# Fitting an antibody Fv to the helical face of a GYD domain

A lysine projects from a helix at this site, with a hydrophobic patch beside it and acidic residues around the edges. It belongs to the target, a GYD domain superfamily protein from the TACK group, whose sequence here may cover only one domain. All structures and binding effects described below were predicted by a model, and none was measured in an experiment.

Target: MIFIMLSKSKVKPAKESTSQVTKMFSELKKKGINIIGSYWTLGRYDGVLIFEAPSEKDAMKLAIDMREVMTSETLIAIPREEALKLL

Starting Fv: VH: QVQLVQSGAEVKKPGASVKVSCKASGYAFIFWDIHWVRQAPGQGLEWMGRIYPFGGHTKYAPRLQDRVTMTRDTSTSTVYMELSSLRSEDTAVYYCARESDDKGLAYWGQGTTVTVSS VL: DVVMTQSPLSLPVTLGQPASISCKSSQSLVNSKGNTLLHWFQQRPGQSPRRLIYKASNRASGVPDRFSGSGSGTDFTLKISRVEAEDVGVYYCMQSLQEPLTFGQGTRLEIK

Modelled complex:
């Protein structure tokens, strides 16, 4: 299943933390959470994480585990090509 | 400012268990491994293991892996080290220390004295 | 496990004189990025260990410039250019290339 996490950071970005985010992505992969894209964004949100996970429970647990450093909204998504098949 | 504040001294009998806490502050707790290192009286430093607070994954020293358990509580930014089946040779000062990536163990708790005596 | 061997284990020094501590590892401490994962710690009497040097030669924040580290591969040295009374304590090298993390036996520095 594909998810889109829209986040607002509680902490300032720093080069010291960047290597630790990469380490965290590696640990997520071991749990079956594959990062499709990770973006810093302008506007209402600070970041977008696009990922694949086995279930909505896995996406919710990620949001819970990240609550120290961010607030988030998580969307369930399907690819445009798959959504077109529903018309 | 990074701080690691440990729980107070413990006196235990052989065969008991001890659980030492390490409360972290001044940094993003989930991103950084916390290591445990102990020091018997008059002896050197022995690595016991570490925990990665994101997800709670652990690695233990092989000599201790049957008796040591490390856990964390992300809501209180606290890690715990529990050592079971205590022996007199487990008498030591127990330190928590935070990693600093490839720069070793940059920040240390004040230490917790555990005394195991009959 | 990576074995860390320090010498000397006891180091009496006269105030104001230099001191030198050796640490040898049983294997190279250079990782795939070319970083040398050897670190030095000071433990003053009754205190927690304090990081002095990281990655063989980099002085940690707040550490006086009389402390310096050198070496590569398997042979490392901590030097104190002029020993002061506050330098009394035990000095440890530690490798962080592999788990378990391993320490040298310690070198006890005392003022004569």
């Amino acid at each position: 299943m594909i998810f889109i996490m829209l986040s607002k950071s509680k902490v300032k970005p720093a080069k010291e933390s960047t290597s630790q985010v990469t380490k965290m992505f590696s640990e997520l992969k071991k749990k079956g959470i594959n990062i499709i894209g990770s973006y810093w964004t302008l506007g209402r949100y600070d970041g977008v994480l696009i990922f694949e996970a086995p279930s909505e429970k896995d996406a919710m647990k990620l949001a819970i585990d990240m609550r120290e450093v961010m607030t988030s909204e998580t969307l369930i998504a399907i690819p445009r090509e798959e959504a077109l098949k529903l018309l | 400012q990074v701080q690691l504040v440990q729980s107070g001294a413990e006196v235990k009998k052989p065969g008991a268990s001890v659980k030492v806490s390490c409360k972290a502050s001044g940094y993003a707790f989930i991103f950084w491994d916390i290591h445990w290192v102990r020091q018997a009286p008059g002896q050197g430093l022995e690595w016991m293991g570490r925990i990665y607070p994101f997800g709670g994954h652990t690695k233990y020293a092989p000599r201790l892996q049957d008796r040591v358990t490390m856990t964390r509580d992300t809501s209180t930014s606290t890690v715990y080290m529990e050592l079971s089946s205590l022996r007199s040779e487990d008498t030591a000062v127990y330190y928590c220390a935070r990693e600093s990536d490839d720069k070793g163990l940059a920040y240390w708790g004040q230490g917790t004295t555990v005394t195991v005596s009959s | 496990d990576v074995v860390m061997t320090q010498s000397p284990l006891s180091l009496p020094v006269t105030l104001g004189q230099p001191a030198s501590i050796s640490c040898k590892s049983s294997q190279s401490l250079v990782n795939s990025k070319g970083n040398t994962l050897l670190h030095w710690f000071q433990q003053r009497p009754g205190q927690s260990p304090r990081r002095l040097i990281y990655k063989a030669s980099n002085r940690a924040s707040g550490v006086p410039d009389r402390f310096s580290g050198s070496g590569s591969g398997t042979d490392f040295t901590l030097k104190i250019s002029r020993v002061e009374a506050e330098d009394v304590g035990v000095y440890y090298c530690m490798q962080s290339l592999q788990e378990p993390l391993t320490f040298g036996q310690g070198t006890r520095l005392e003022i004569k």

Numbering runs sequentially along each chain and follows no antibody scheme. In the starting model, VH Asp33 and Glu99 formed salt bridges with that lysine, target Lys23. VH Phe31 and Phe54 lay against the hydrophobic surface around target Met24, while the CDR-H1 backbone hydrogen-bonded to target Glu68. The contacts came from VH, and VL was never mutated. Each trial was made on the running best and compared with it.

## Trial 1: VH Phe29Ile

Phe29Ile left predicted binding essentially unchanged, so the starting design remained the running best. This CDR-H1 residue hydrogen-bonded to target Glu68 through its backbone, which isoleucine could do as well as phenylalanine.

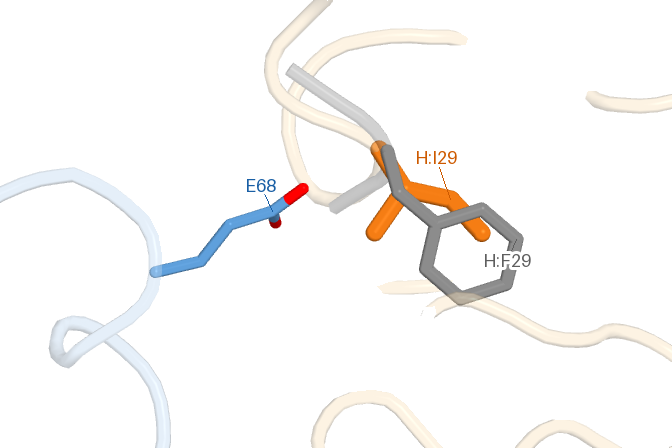
VH Phe29Ile beside target Glu68, with the old side chain gray, the new one orange and the target blue. Throughout, dashed lines are the polar contacts of just the one model drawn; some don't hold up in repeat predictions, and the text doesn't count them.

## Trial 2: VH Phe29Arg and Ile30Met

With Phe29Arg and Ile30Met together, predicted binding was reduced. Both original residues had made backbone hydrogen bonds to target Glu68, and VH Ile30 had rested on target Met66. The variant could not be placed reliably, and the cost cannot be assigned to either mutation alone.

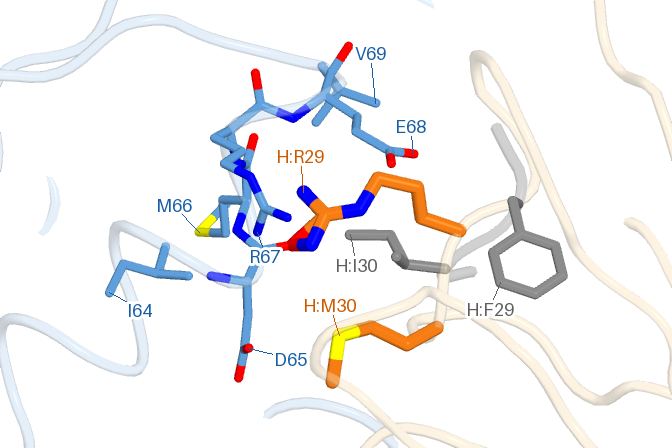
VH Phe29Arg and Ile30Met against the target stretch from Ile64 to Val69.

## Trial 3: VH Gly55Ser

Gly55Ser improved the modelled interface and became part of the running best. The CDR-H2 glycine had only grazed target Lys31, whereas serine hydrogen-bonded to target Glu27. A small hydroxyl donor suits a nearby carboxylate, which probably explains the gain.

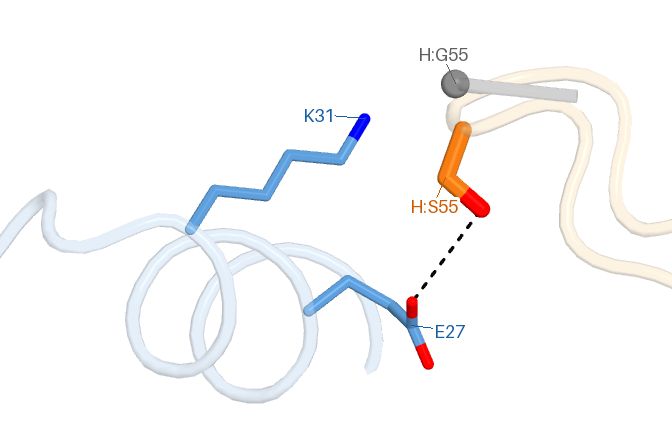
VH Gly55Ser with target Glu27 and Lys31.

## Trial 4: VH Tyr27Leu and Ser55Gly

Combining Tyr27Leu with Ser55Gly made the Fv far less likely to bind, by the model. No dependable pose emerged, and the hydroxyl that had engaged target Glu27 was gone. The loss exceeded the earlier gain from serine, suggesting that VH Tyr27 also mattered, although it had only brushed target Glu68.

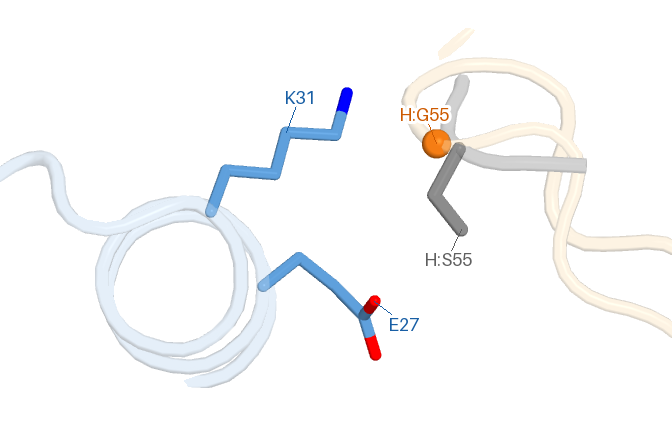
VH Ser55Gly with target Glu27 and Lys31.

## Trial 5: VH Ile30Trp

Ile30Trp gave much lower predicted affinity. In the running best, isoleucine sat against target Met66 and Val69 while its backbone bonded to target Glu68. The model found no convincing arrangement with tryptophan, perhaps because an indole is too bulky where the loop lies so close to the target.

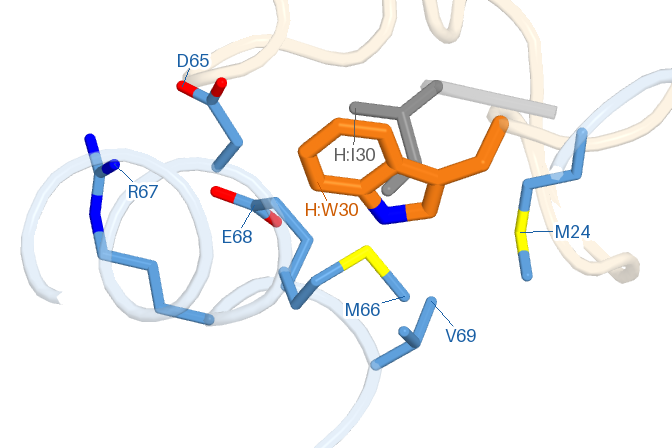
VH Ile30Trp among target Met24, Met66, Glu68 and Val69.

## Trial 6: VH Tyr27Ile and Arg98Lys

The pair Tyr27Ile and Arg98Lys reduced predicted binding. VH Arg98, in CDR-H3, had formed a salt bridge with target Glu16, and lysine keeps the charge but changes its reach and geometry. With the pose uncertain, either that change or the missing ring at VH 27 could have been responsible.

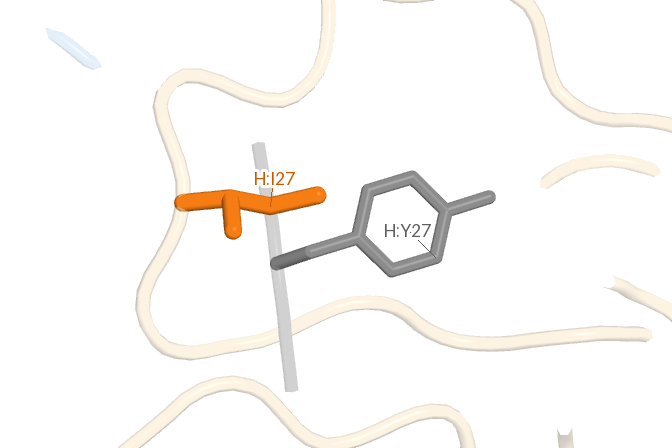
VH Tyr27Ile, with no target residue near enough to draw.

## Trial 7: VH Asp101Tyr

After Asp101Tyr, predicted affinity stayed about level, and the mutation was not kept. In the running best, this CDR-H3 aspartate only skimmed target Ser19 and Gln20. Tyrosine lay against Ser19, and VH Phe31 and Glu99 gained hydrogen bonds to Gln20, but the added contacts brought no clear benefit.

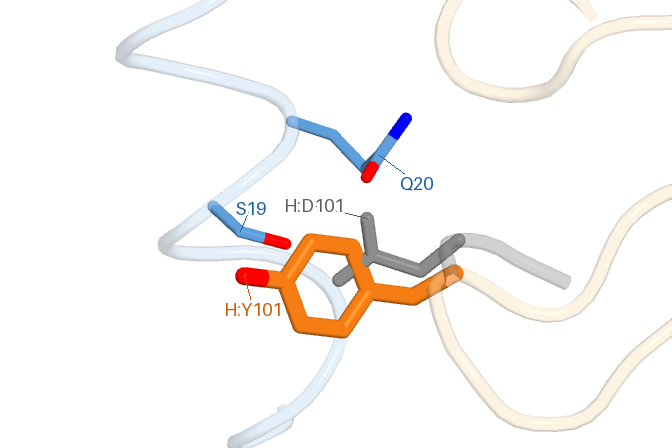
VH Asp101Tyr beside target Ser19 and Gln20.

## Trial 8: VH Ile30Asn and Phe31Ile

When Ile30Asn and Phe31Ile were made together, the modelled interface deteriorated. Asparagine kept the backbone bond to target Glu68 and added a hydrogen bond to the backbone of target Asp65, but gave up packing against Met66 and Val69. VH Ile31 still touched target Gln20, Met24 and Val69. Elsewhere, VH Phe54 traded target Met66 for Lys31, and VH Ser100 bonded to target Glu16. The new polar contacts apparently did not repay the lost hydrophobic surface.

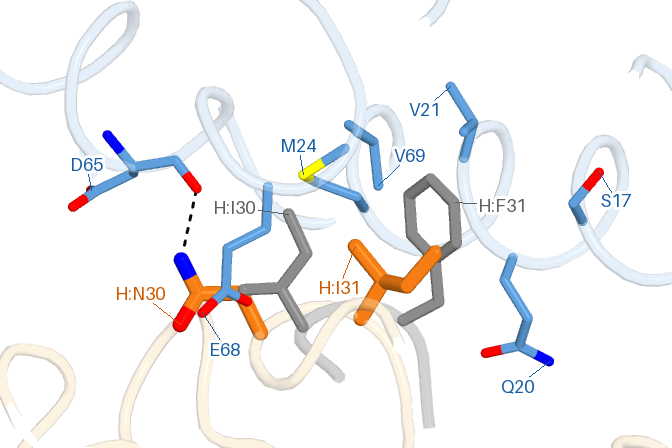
VH Ile30Asn and Phe31Ile with target Gln20, Met24, Asp65, Glu68 and Val69.

## Trial 9: VH Tyr27Arg and Phe31Tyr

Tyr27Arg with Phe31Tyr lowered predicted affinity and left the binding mode unresolved. VH Phe31 had nestled among target Gln20, Met24 and Val69, where an added hydroxyl might be costly to bury. The new charge at VH 27 could equally have contributed.

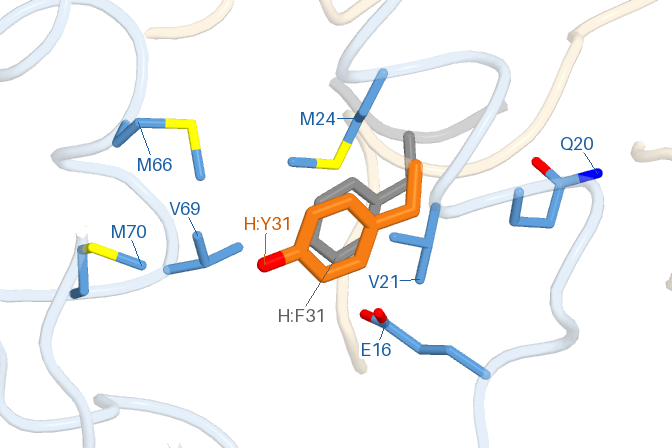
VH Phe31Tyr with target residues including Gln20, Val21, Met24 and Val69.

## Trial 10: VH Ser55His

Ser55His made binding less likely, by the model. Serine had hydrogen-bonded to target Glu27, whereas the histidine variant had no well-defined pose. Since glycine also fared worse than serine, the position seems to favor a donor that is also small.

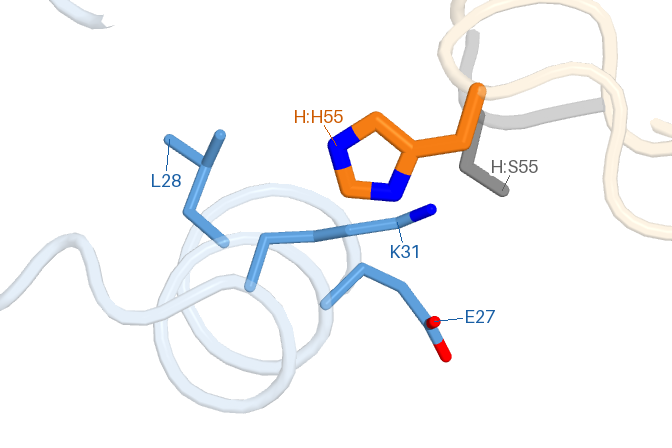
VH Ser55His near target Glu27, Leu28 and Lys31.

## Trial 11: VH Phe29Asn

Phe29Asn sharply reduced predicted binding, and the Fv could no longer be positioned with confidence. The original backbone bond to target Glu68 does not explain this sensitivity. Isoleucine was tolerated here while asparagine and the arginine-containing pair were not, so a hydrophobic side chain may support the shape of CDR-H1.

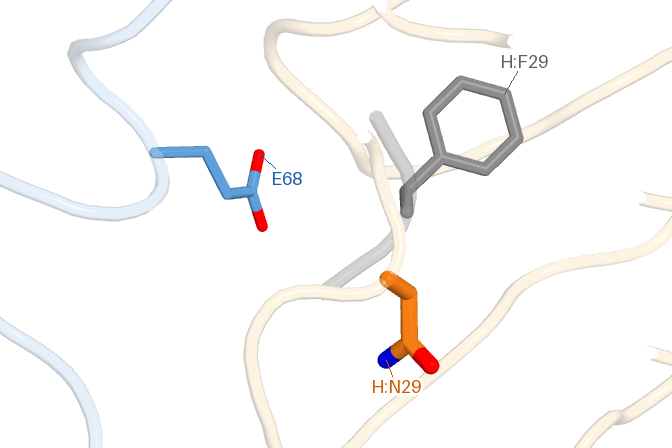
VH Phe29Asn beside target Glu68.

## Trial 12: VH Phe31Gln and Glu99Val

With Phe31Gln and Glu99Val, the modelled interface deteriorated. Glutamine retained contact with target Val69 but lost Gln20 and Met24, and valine gave up the salt bridge to target Lys23. VH Phe54 also exchanged target Leu62 for Glu27. Both the lost packing and the lost charge pair plausibly played a part.

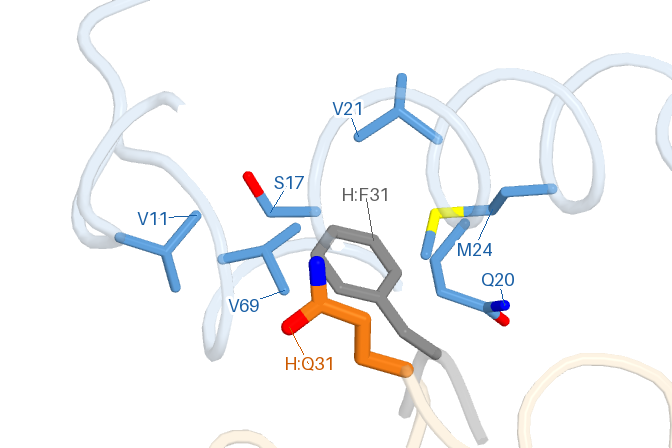
VH Phe31Gln facing target Gln20, Val21, Met24 and Val69.

## Trial 13: VH Ala28Val

Ala28Val raised predicted affinity and joined Gly55Ser in the running best. Alanine had scarcely reached target Glu68 and Val69, while valine packed against Glu68. VH Ile30 picked up target Met24 and Glu68 in place of Met66, and VH Phe54 lost target Leu62. The branched side chain may have seated CDR-H1 more snugly on the target loop.

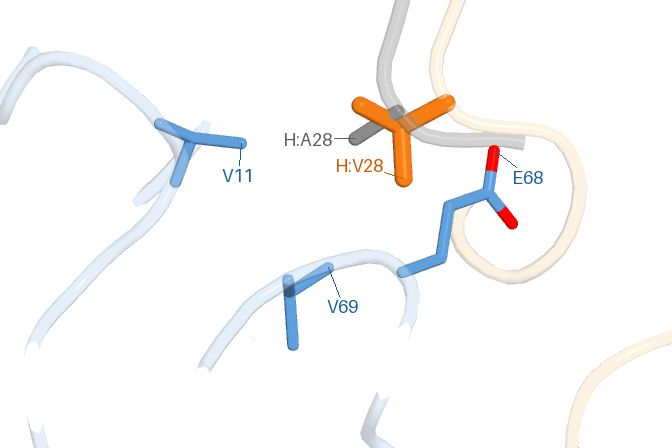
VH Ala28Val with target Val11, Glu68 and Val69.

## Trial 14: VH Tyr52Phe and Asp101Lys

Tyr52Phe and Asp101Lys together improved predicted binding, and both were carried forward. VH Phe52 stayed against target Lys23 and Glu27 and now packed against target Met24, whose backbone the tyrosine had hydrogen-bonded. VH Lys101 replaced aspartate's glancing contact with a hydrogen bond to target Ser19, and VH Ser55 added packing against target Glu27. Neither mutation was tried alone, so the credit cannot be divided.

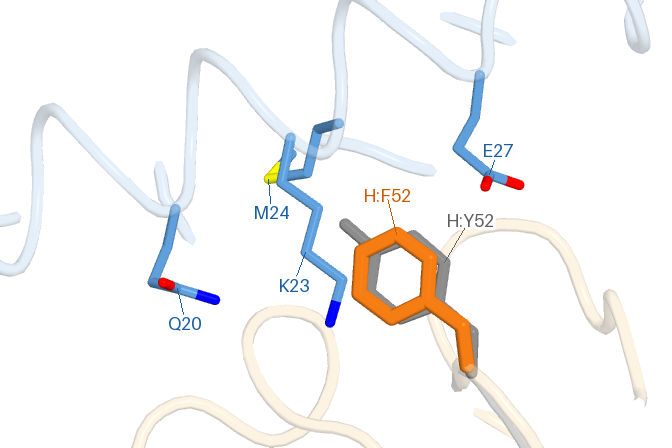
VH Tyr52Phe against target Gln20, Lys23, Met24 and Glu27.

## Trial 15: VH Glu99Trp

Glu99Trp left the design far less likely to bind, by the model, and without a trustworthy pose. It replaced the carboxylate paired with target Lys23 by a large neutral ring, so both charge and crowding may have mattered.

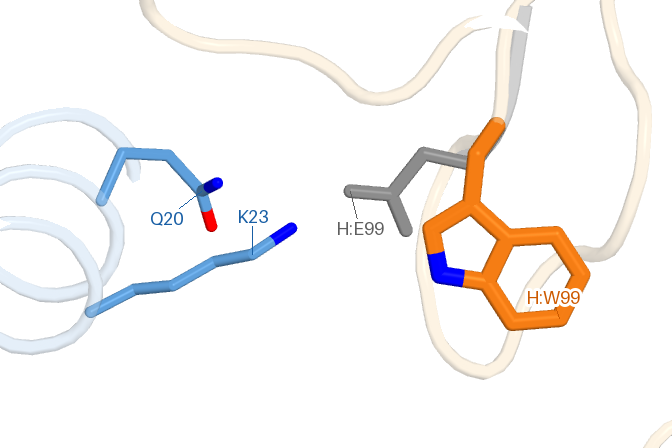
VH Glu99Trp laid onto the earlier design's pose, with target Gln20 and Lys23.

## Trial 16: VH Tyr27Trp

With Tyr27Trp, predicted affinity was lower. Either ring made only marginal contact with target Glu68, yet the salt bridge from VH Glu99 to target Lys23 disappeared. Every variant that replaced this tyrosine fared worse, which suggests an indirect role in positioning the loops.

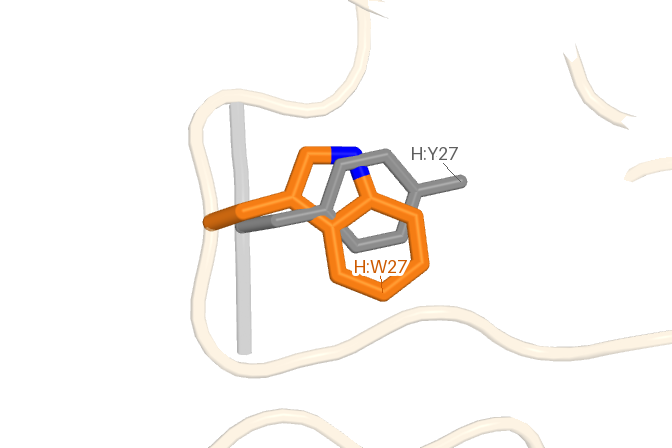
VH Tyr27Trp, with no target residue close enough to be shown.

## Trial 17: VH Phe31Leu

Phe31Leu caused the modelled interface to deteriorate severely. Leucine kept the backbone bond to target Gln20 and the packing against target Gln20, Val21, Met24 and Val69, losing only Ser17. That hardly accounts for so large a drop, but the flat phenyl ring may fill this surface more completely.

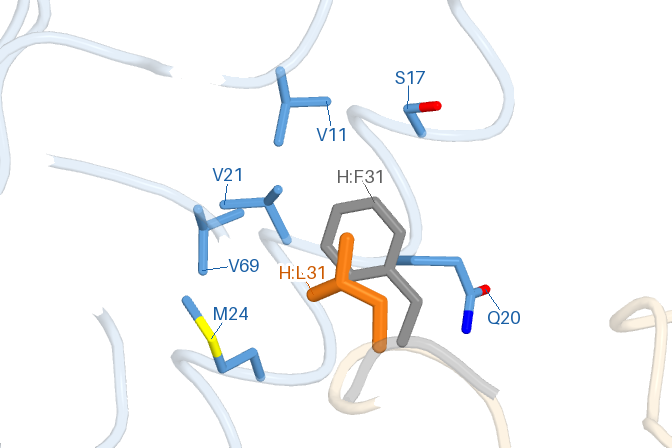
VH Phe31Leu among target Ser17, Gln20, Val21, Met24 and Val69.

## Trial 18: VH Glu99Gln

Glu99Gln greatly reduced predicted binding, and the model settled on no reliable complex. Glutamine is nearly the size of glutamate but cannot form a salt bridge with target Lys23. Together with the valine and tryptophan variants, this points to a need for the negative charge.

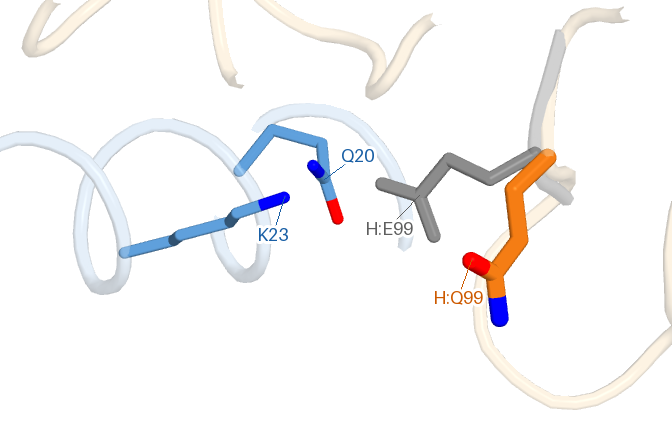
VH Glu99Gln laid onto the earlier design's pose, with target Gln20 and Lys23.

## The final design: VH Ala28Val, Tyr52Phe, Gly55Ser and Asp101Lys

The best design overall came from trial 14. Its predicted binding was much improved over the start, although the model was only moderately confident in the interface.

Final Fv: VH: QVQLVQSGAEVKKPGASVKVSCKASGYVFIFWDIHWVRQAPGQGLEWMGRIFPFSGHTKYAPRLQDRVTMTRDTSTSTVYMELSSLRSEDTAVYYCARESKDKGLAYWGQGTTVTVSS VL: DVVMTQSPLSLPVTLGQPASISCKSSQSLVNSKGNTLLHWFQQRPGQSPRRLIYKASNRASGVPDRFSGSGSGTDFTLKISRVEAEDVGVYYCMQSLQEPLTFGQGTRLEIK

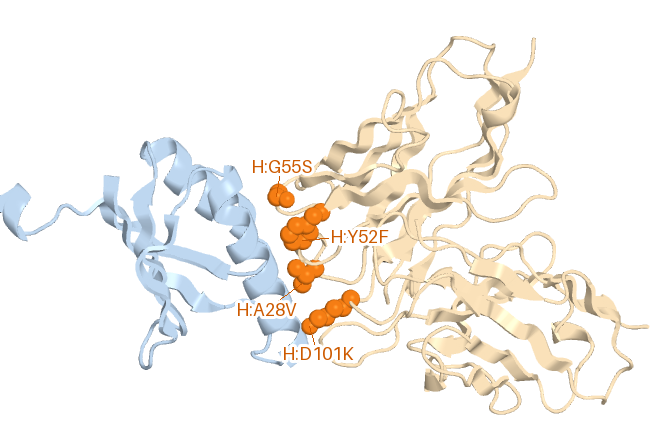
The whole final complex, with the target pale blue, the binder pale orange and side chains that differ from the start as orange spheres.

## What this target wants from a binder

The predictions favor close hydrophobic packing around target Met24 and Val69, with negative charge facing target Lys23. That means phenylalanine at VH 31, a moderately sized hydrophobe such as isoleucine at VH 30, and glutamate at VH 99. VH Trp32, Asp33 and Phe54 also carried the interface, though they were never varied.

Around that core, the model prefers valine at VH 28 against target Glu68, serine at VH 55 for target Glu27, and VH Phe52 and Lys101 as a pair. It also favors keeping tyrosine at VH 27 and a hydrophobe at VH 29, probably for loop support. The changes to avoid, on these predictions, are neutralizing VH 99, replacing the phenyl ring at VH 31, making VH 29 polar, and placing bulky rings at VH 30 or 55.